Researcher: The target is a RanBP2-type domain-containing protein from Gammaproteobacteria, possibly just one domain of it: MRLVYQHENRGLVYSVRNILAMNDIDCHVKNDHSNTMGAELGLGNIQLELWVLDDSEYTRAREIIDEHLQEPENAEDWTCSNCGEINAAQFGLCWNCQTEVNE

The starting design is an 87-residue minibinder: SKKKLDKIASKMFKIFMKNGLSEELEEEFKELIAEKFGASDDDFEEAVEEAFDDLQEMEENGNLNKKTLLIFFRLFLIYFRAKLKKQ

Predicted starting complex, target first:
């Protein structure tokens, strides 16, 4: 098995697992415990881990993940010029008024 | 395209901010997804219910924020697109 994705948010990890399963890549989720233990103790966020069962599928799984998550390397939040709301760099449209980041 | 999916994800986010976790949220998600993907209600109803369960867990665990929700909705829509291609 090889690790292909990890995140503290269970919904995101299982969403990635579902996408890989639709592409016929068998996956296993590790550390699927409630995140409350780490938060209650102040130890930081507990990461759920998504592993591909067949090591030969690693590169294809990473290509699928990278294609759909598209995290920009120098990404900063941006402020909408129309409504003033703050938007994450991954999105080219304002969530509130749908004005494009370049106007 | 990804801009098209992100536009739909923004609509899902606004619906969530308006309704919260409620029956109205689930119904509006089902209507939006049915409109945008044109598939049978049965296939989309099950997957939308799964998304609702995930959102409820995020709220209970304090994992709700704008960035995470928009990414979650983008991935949800990518999942549906992939599911349609396999049919």
């Amino acid at each position: 098995m090889r690790l292909v994705y990890q995140h503290e948010n269970r919904g995101l990890v299982y969403s990635v697992r579902n996408i890989l399963a639709m592409n016929d890549i068998d996956c296993h989720v590790k550390n699927d415990h409630s995140n409350t233990m780490g938060a209650e103790l102040g130890l930081g966020n507990i990461q759920l881990e998504l592993w591909v069962l067949d090591d030969s599928e690693y590169t294809r799984a990473r290509e699928i993940i990278d294609e759909h998550l598209q995290e920009p390397e120098n990404a900063e939040d941006w402020t909408c010029s129309n409504c003033g709301e703050i938007n994450a760099a991954q999105f080219g449209l304002c969530w509130n008024c749908q004005t494009e980041v370049n106007e | 395209s990804k801009k098209k999916l992100d536009k739909i994800a923004s609509k899902m986010f606004k619906i969530f901010m308006k309704n919260g976790l409620s029956e109205e949220l689930e119904e509006e998600f089902k209507e939006l997804i049915a409109e945008k993907f044109g598939a049978s209600d049965d296939d989309f109803e099950e997957a939308v219910e799964e998304a609702f369960d995930d959102l409820q867990e995020m709220e209970e665990n304090g994992n709700l924020n704008k960035k995470t929700l928009l990414i979650f909705f983008r991935l949800f829509l990518i999942y549906f697109r992939a599911k349609l291609k396999k049919q």

Where do they meet?

Modeller: Every structure and outcome here is a prediction, untested by experiment. The binder's fourth helix lies along the target's helical face, including G11, L12, S15, I19 and M22, and also reaches its loop residue F91. The first helix meets target loop residues around W95, and the third approaches the target's N9 and R10. Each trial is compared with the template, the best design so far.

Researcher: Suppose N61W were present. Would this become a poorer binder?

Modeller: Yes, it is predicted to be poorer. The binder's N61, in the third helix, has no consistent target contact, and with tryptophan there the binder cannot be placed reliably. Lost contacts don't explain this, though the large ring may be hard to accommodate.

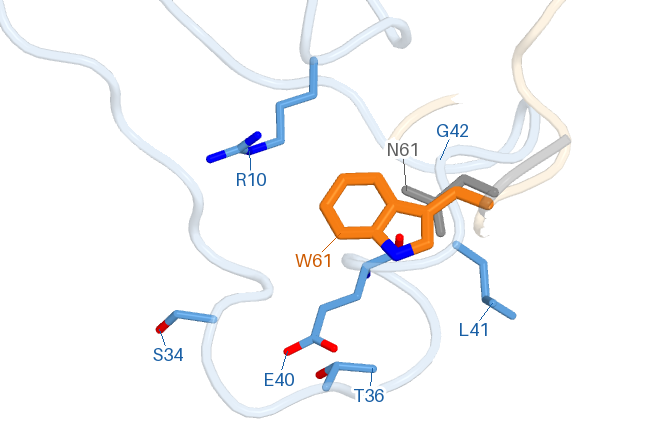
N61W near target R10, T36 and E40, with the old side chain gray, the new one orange and target residues blue. These views use one predicted model apiece and draw its polar contacts as dashes; the discussion ignores those that don't recur across predictions.

Researcher: Would you expect L75I to loosen the binder's hold?

Modeller: Yes, the predicted hold is far looser. The binder's L75, in the fourth helix, nestles against target S15, I19 and L69, whereas isoleucine leaves the docking uncertain. Both are hydrophobic and equal in size, so shape probably matters: isoleucine branches closer to the backbone.

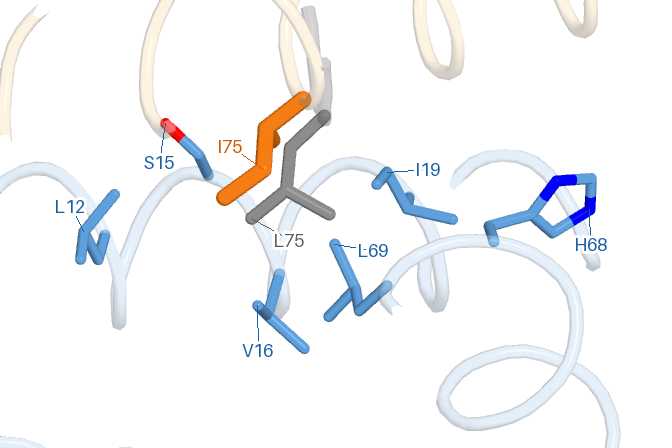
L75I among target S15, I19 and L69.

Researcher: Is T68E worth pursuing?

Modeller: Yes, it is predicted to bind better and becomes the template. The binder's T68, in the fourth helix, touches target N9 and L12. Glutamate keeps L12, reaches H7 and hydrogen-bonds to N9, which the binder's N63 now touches too. A longer side chain that accepts hydrogen bonds seems to suit this polar edge.

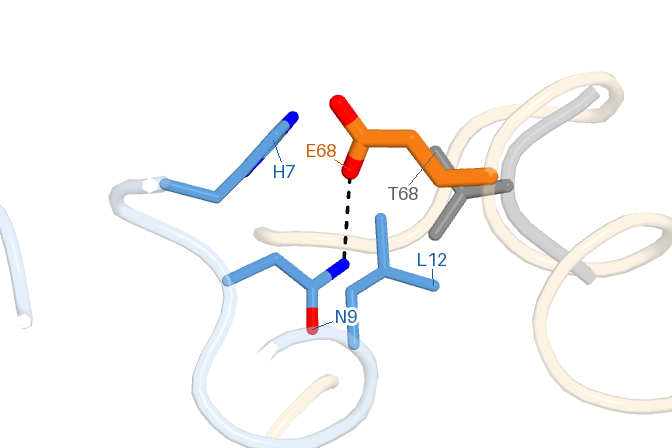
T68E beside target H7, N9 and L12.

Researcher: Suppose L70K+Y79L+A82E were present. Would binding suffer?

Modeller: Yes, predicted binding is poorer. In the fourth helix, L70 rests against target F91 and W95, while lysine only grazes F91 and its surroundings. Leucine at 79 keeps target N18 but trades M22 for I19, and glutamate at 82 still touches M22. Putting charges beside hydrophobic residues may be costly, but no mutation is isolated.

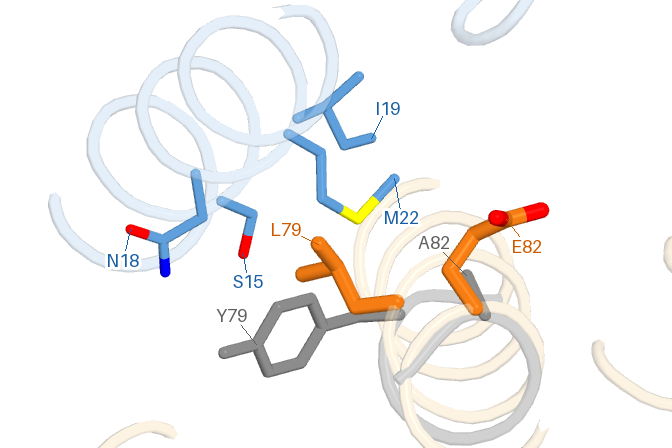
Y79L and A82E near target N18, I19 and M22.

Researcher: Would you expect N61W to loosen the hold of the template carrying T68E?

Modeller: Yes, the modelled hold is far looser. Here the binder's N61 just brushes target N45, and tryptophan again leaves no trustworthy placement. So faint a contact hardly explains the drop, but both backgrounds suggest that this position tolerates the bulky ring badly.

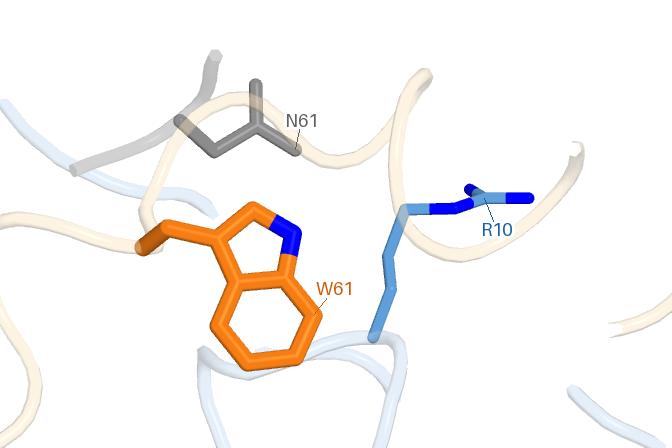
N61W near target R10, with the variant laid onto the earlier design's pose.

Researcher: Is D54L worth pursuing?

Modeller: Yes, predicted binding improves, and the template takes it. The binder's D54, in the third helix, makes no lasting target contact, whereas leucine leans against target Y14. Covering an aromatic ring with a nonpolar side chain plausibly outweighs the contact lost between binder K3 and target E100.

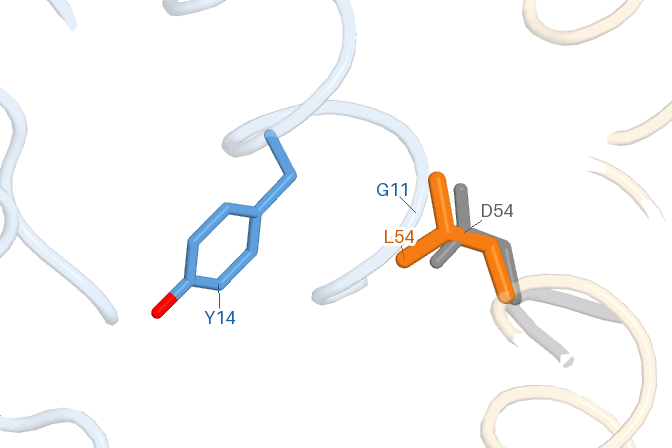
D54L beside target G11 and Y14.

Researcher: Suppose K7R were present. Would this be a poorer binder?

Modeller: No, it is predicted to be about as good, so the template stays. At this first-helix position, lysine and arginine both lie along target L93 and Q98, as befits two long, positively charged side chains.

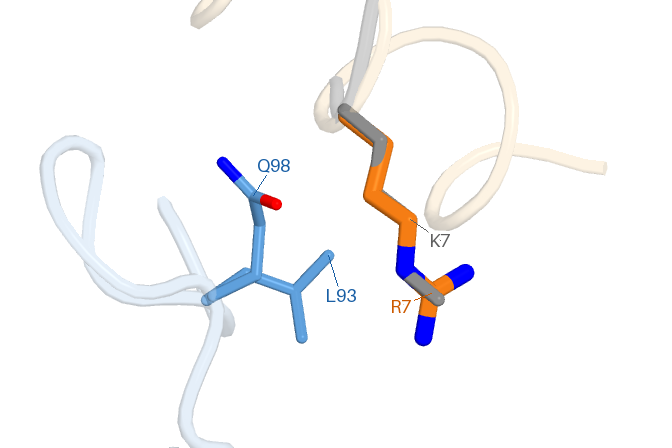
K7R next to target L93 and Q98.

Researcher: Would you expect E35K to loosen the hold?

Modeller: No, the predicted hold is essentially unchanged, and the mutation is not kept. Position 35, in the binder's second helix, engages the target with neither side chain, which probably explains why reversing its charge matters so little.

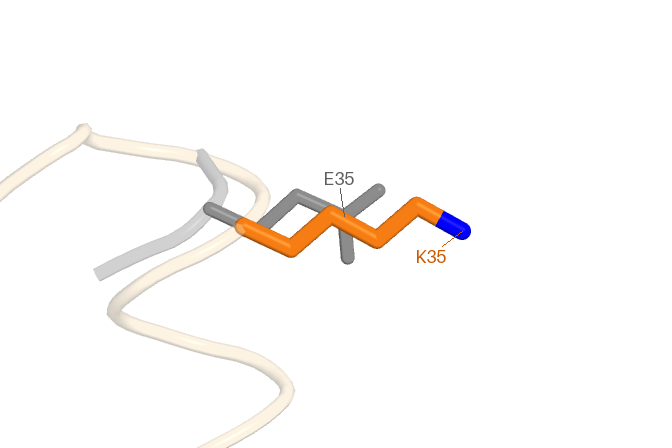
E35K, with no target residue close enough to be drawn.

Researcher: Is L75Y worth pursuing?

Modeller: No, it is predicted to bind worse. Tyrosine keeps leucine's target partners and adds L12 and V16. However, binder I71 loses target F91, and binder R74 loses its hydrogen bond to the backbone of target H68. The larger ring may displace its neighbours, so touching more residues need not mean fitting better.

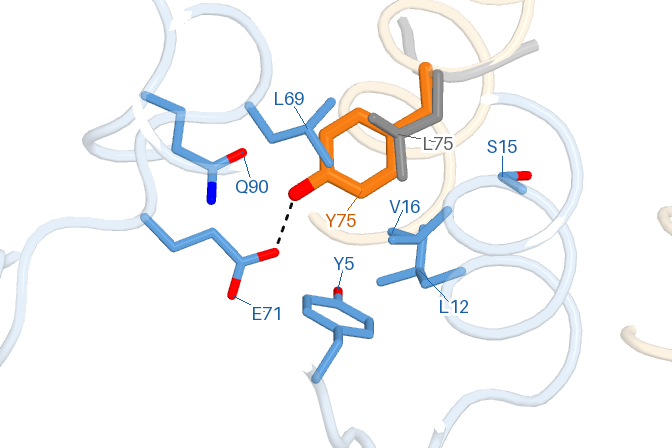
L75Y among target L12, S15, V16 and L69.

Researcher: Suppose K7R+N63Q+I71L were present. Would binding be poorer?

Modeller: No, it is predicted to be better, and all three enter the template. In a binder loop, N63 merely touches target N9. Glutamine adds hydrogen bonds to the backbone of target E8 and R10, while its own backbone bonds to N9. Leucine at 71 keeps target F91 and exchanges L12 for Q90, and R7 keeps lysine's partners. Glutamine's extra reach is an appealing explanation, but it isn't isolated.

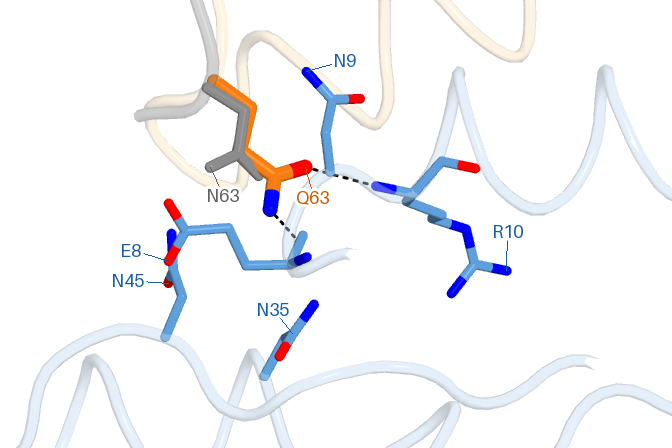
N63Q beside target E8, N9 and R10.

Researcher: Would you expect S10I+K66R+L71I+Y79A to loosen the hold?

Modeller: No, the computed hold is about the same, and the template stands. Isoleucine at 10, in the first helix, adds target L93 and Q98 to serine's contact with W95. R66, like lysine, touches target W95 and bonds to the I86 backbone. I71 returns from target Q90 to L12, and A79 swaps target M22 for I19. Gains and losses may cancel.

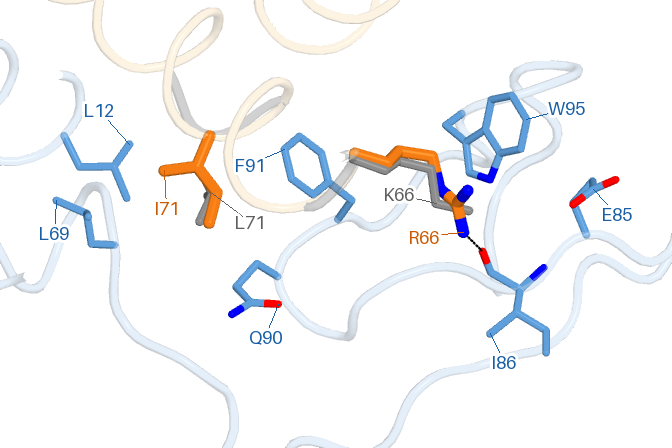
L71I and K66R with target L12, I86, F91 and W95.

Researcher: Is R7L+L54I+A82L worth pursuing?

Modeller: No, predicted binding is worse. Each position keeps its target partners: L93 and Q98 for 7, Y14 for 54, and M22 for 82. Binder M58 loses target N9, but the contacts otherwise explain little. Making the binder more hydrophobic is apparently not enough.

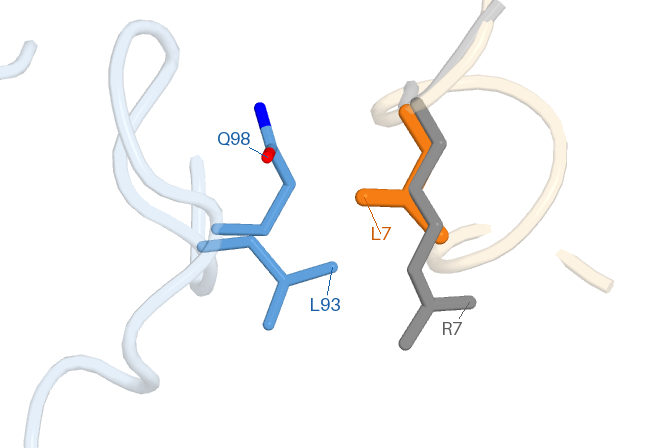
R7L next to target L93 and Q98.

Researcher: Suppose F13L+E50L+F72A were present. Would this be a poorer binder?

Modeller: Yes, far poorer in the prediction. The binder's F72 covers target G11, whereas alanine only skims L12 and S15. L13 still meets target W95, L50 loses glutamate's faint touch on target N18, and binder L54 slips from target Y14 to G11. Glycine leaves room that a large ring can fill, so F72A may open a gap, though the other mutations could contribute.

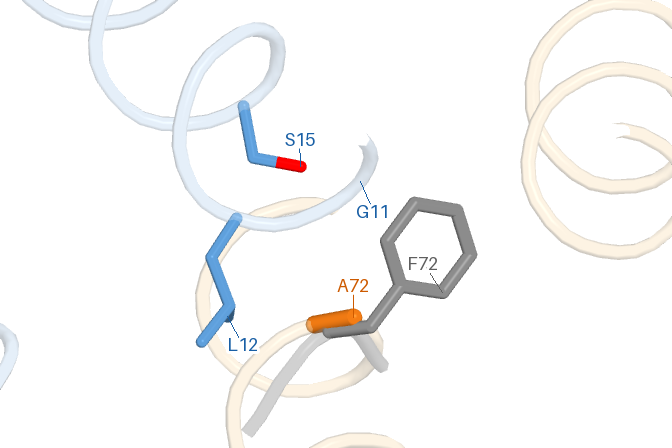
F72A facing target G11, L12 and S15.

Researcher: Would you expect K14I+Q63P+R74W to loosen the hold?

Modeller: Yes, it is predicted to loosen greatly. Isoleucine at 14 keeps target W95 but loses lysine's hydrogen bond to the N96 backbone. Proline at 63 gives up glutamine's bonds to target E8, N9 and R10. Tryptophan at 74 still bonds to the target's H68 backbone but loses Q90 and F91. Removing hydrogen-bond donors across the interface probably hurts, although the blame can't be divided.

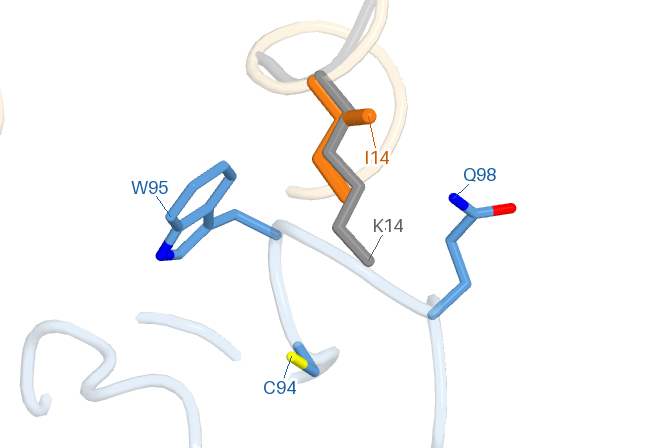
K14I near target C94, W95 and Q98, with the old binder laid onto the new pose.

Researcher: Is E50K+K67F+L71Q worth pursuing?

Modeller: No, it is predicted to bind far worse. K50 loses the slight contact with target N18, and F67 adds target N87 to lysine's contact with A88. Q71 leaves target Q90 and F91 for L12 and L69, while binder R74 loses its bond to target H68. A polar amide between leucines may be unfavorable, but that is an inference from a combined change.

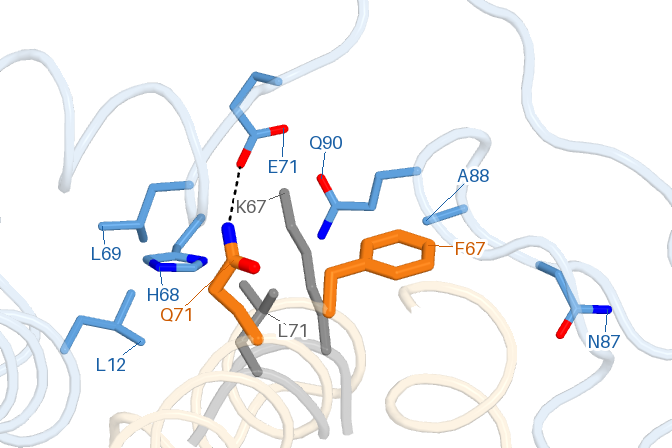
K67F and L71Q with target L12, L69, N87 and A88.

Researcher: Suppose E57D+N61K+K66R were present. Would binding be poorer?

Modeller: No, predicted binding is about as good, and the template is retained. The shorter D57, in the third helix, touches target R10 without glutamate's salt bridge. K61 loses asparagine's glancing contacts with target R10 and T36, and R66 preserves lysine's contacts with target I86 and W95. These changes seem tolerable together.

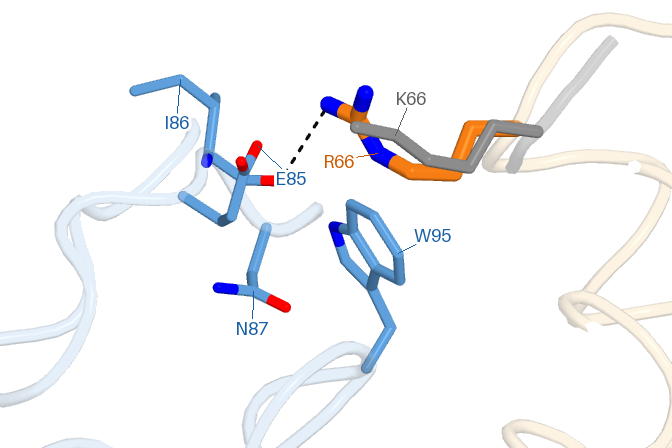
K66R near target E85, I86 and W95.

Researcher: Would you expect K3L+S10I+E57D+K66R to loosen the hold?

Modeller: No, the predicted hold tightens, and all four are kept. L3, in the first helix, touches target L93 and E100 but gives up lysine's salt bridge. Binder R7 now pairs with E100 and bonds to the target's Q98 backbone. I10 spans target L93, W95 and Q98, D57 keeps the salt bridge to target R10, and R66 retains target W95 but loses the I86 bond. Better nonpolar coverage around target L93 may help. Only K3L is new, but the others previously had different companions, so it can't take sole credit.

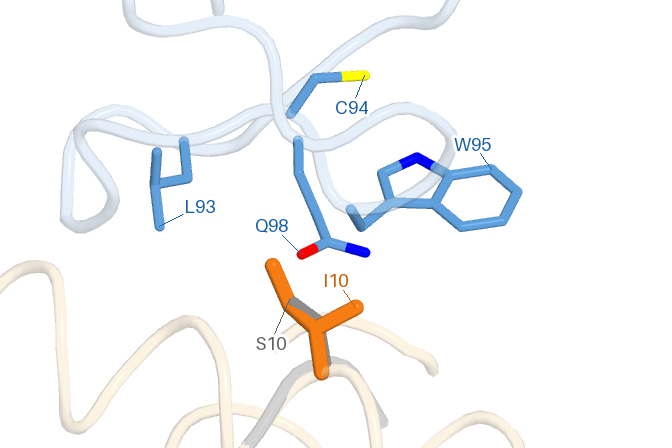
S10I beside target L93, W95 and Q98.

Researcher: Which design is best overall?

Modeller: That last template, carrying K3L+K7R+S10I+D54L+E57D+N63Q+K66R+T68E+I71L. Its modelled interface is confident, and it is predicted to bind far better than the start: SKLKLDRIAIKMFKIFMKNGLSEELEEEFKELIAEKFGASDDDFEEAVEEAFDLLQDMEENGQLNRKELLLFFRLFLIYFRAKLKKQ

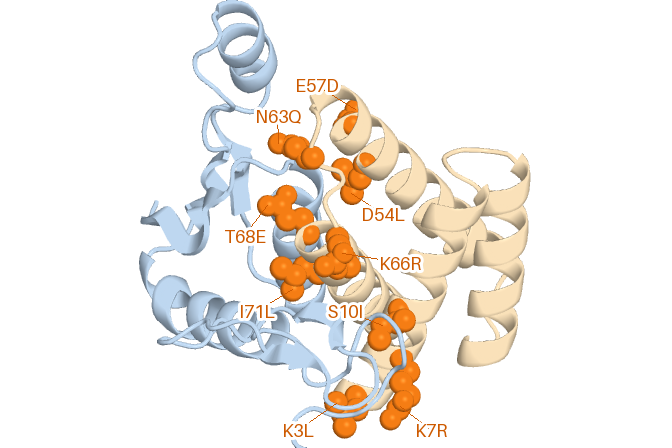
The whole final complex, with the target pale blue, the binder pale orange and side chains that differ from the start as orange spheres.

Researcher: What does this target want from a binder?

Modeller: The predictions favor a closely fitted hydrophobic centre with polar anchors around it. The clearest preferences are binder L75 against target S15, I19 and L69, L54 against target Y14, and E68 bonding to target N9.

Combined mutations give more tentative support to binder F72 over target G11, L70 and leucine or isoleucine at 71 beside target F91, and nonpolar L3 and I10 around target L93. They also favor binder K14, Q63 and R74 as hydrogen-bond donors to the target's backbone. An acidic residue at 57 complements target R10, and lysine or arginine serves at 7 and 66.

The predictions argue against isoleucine or tyrosine at binder position 75 and tryptophan at 61. Less certainly, they discourage shrinking F72, making 70 or 71 polar, enlarging A82, or stripping away the donors that reach the target's backbone.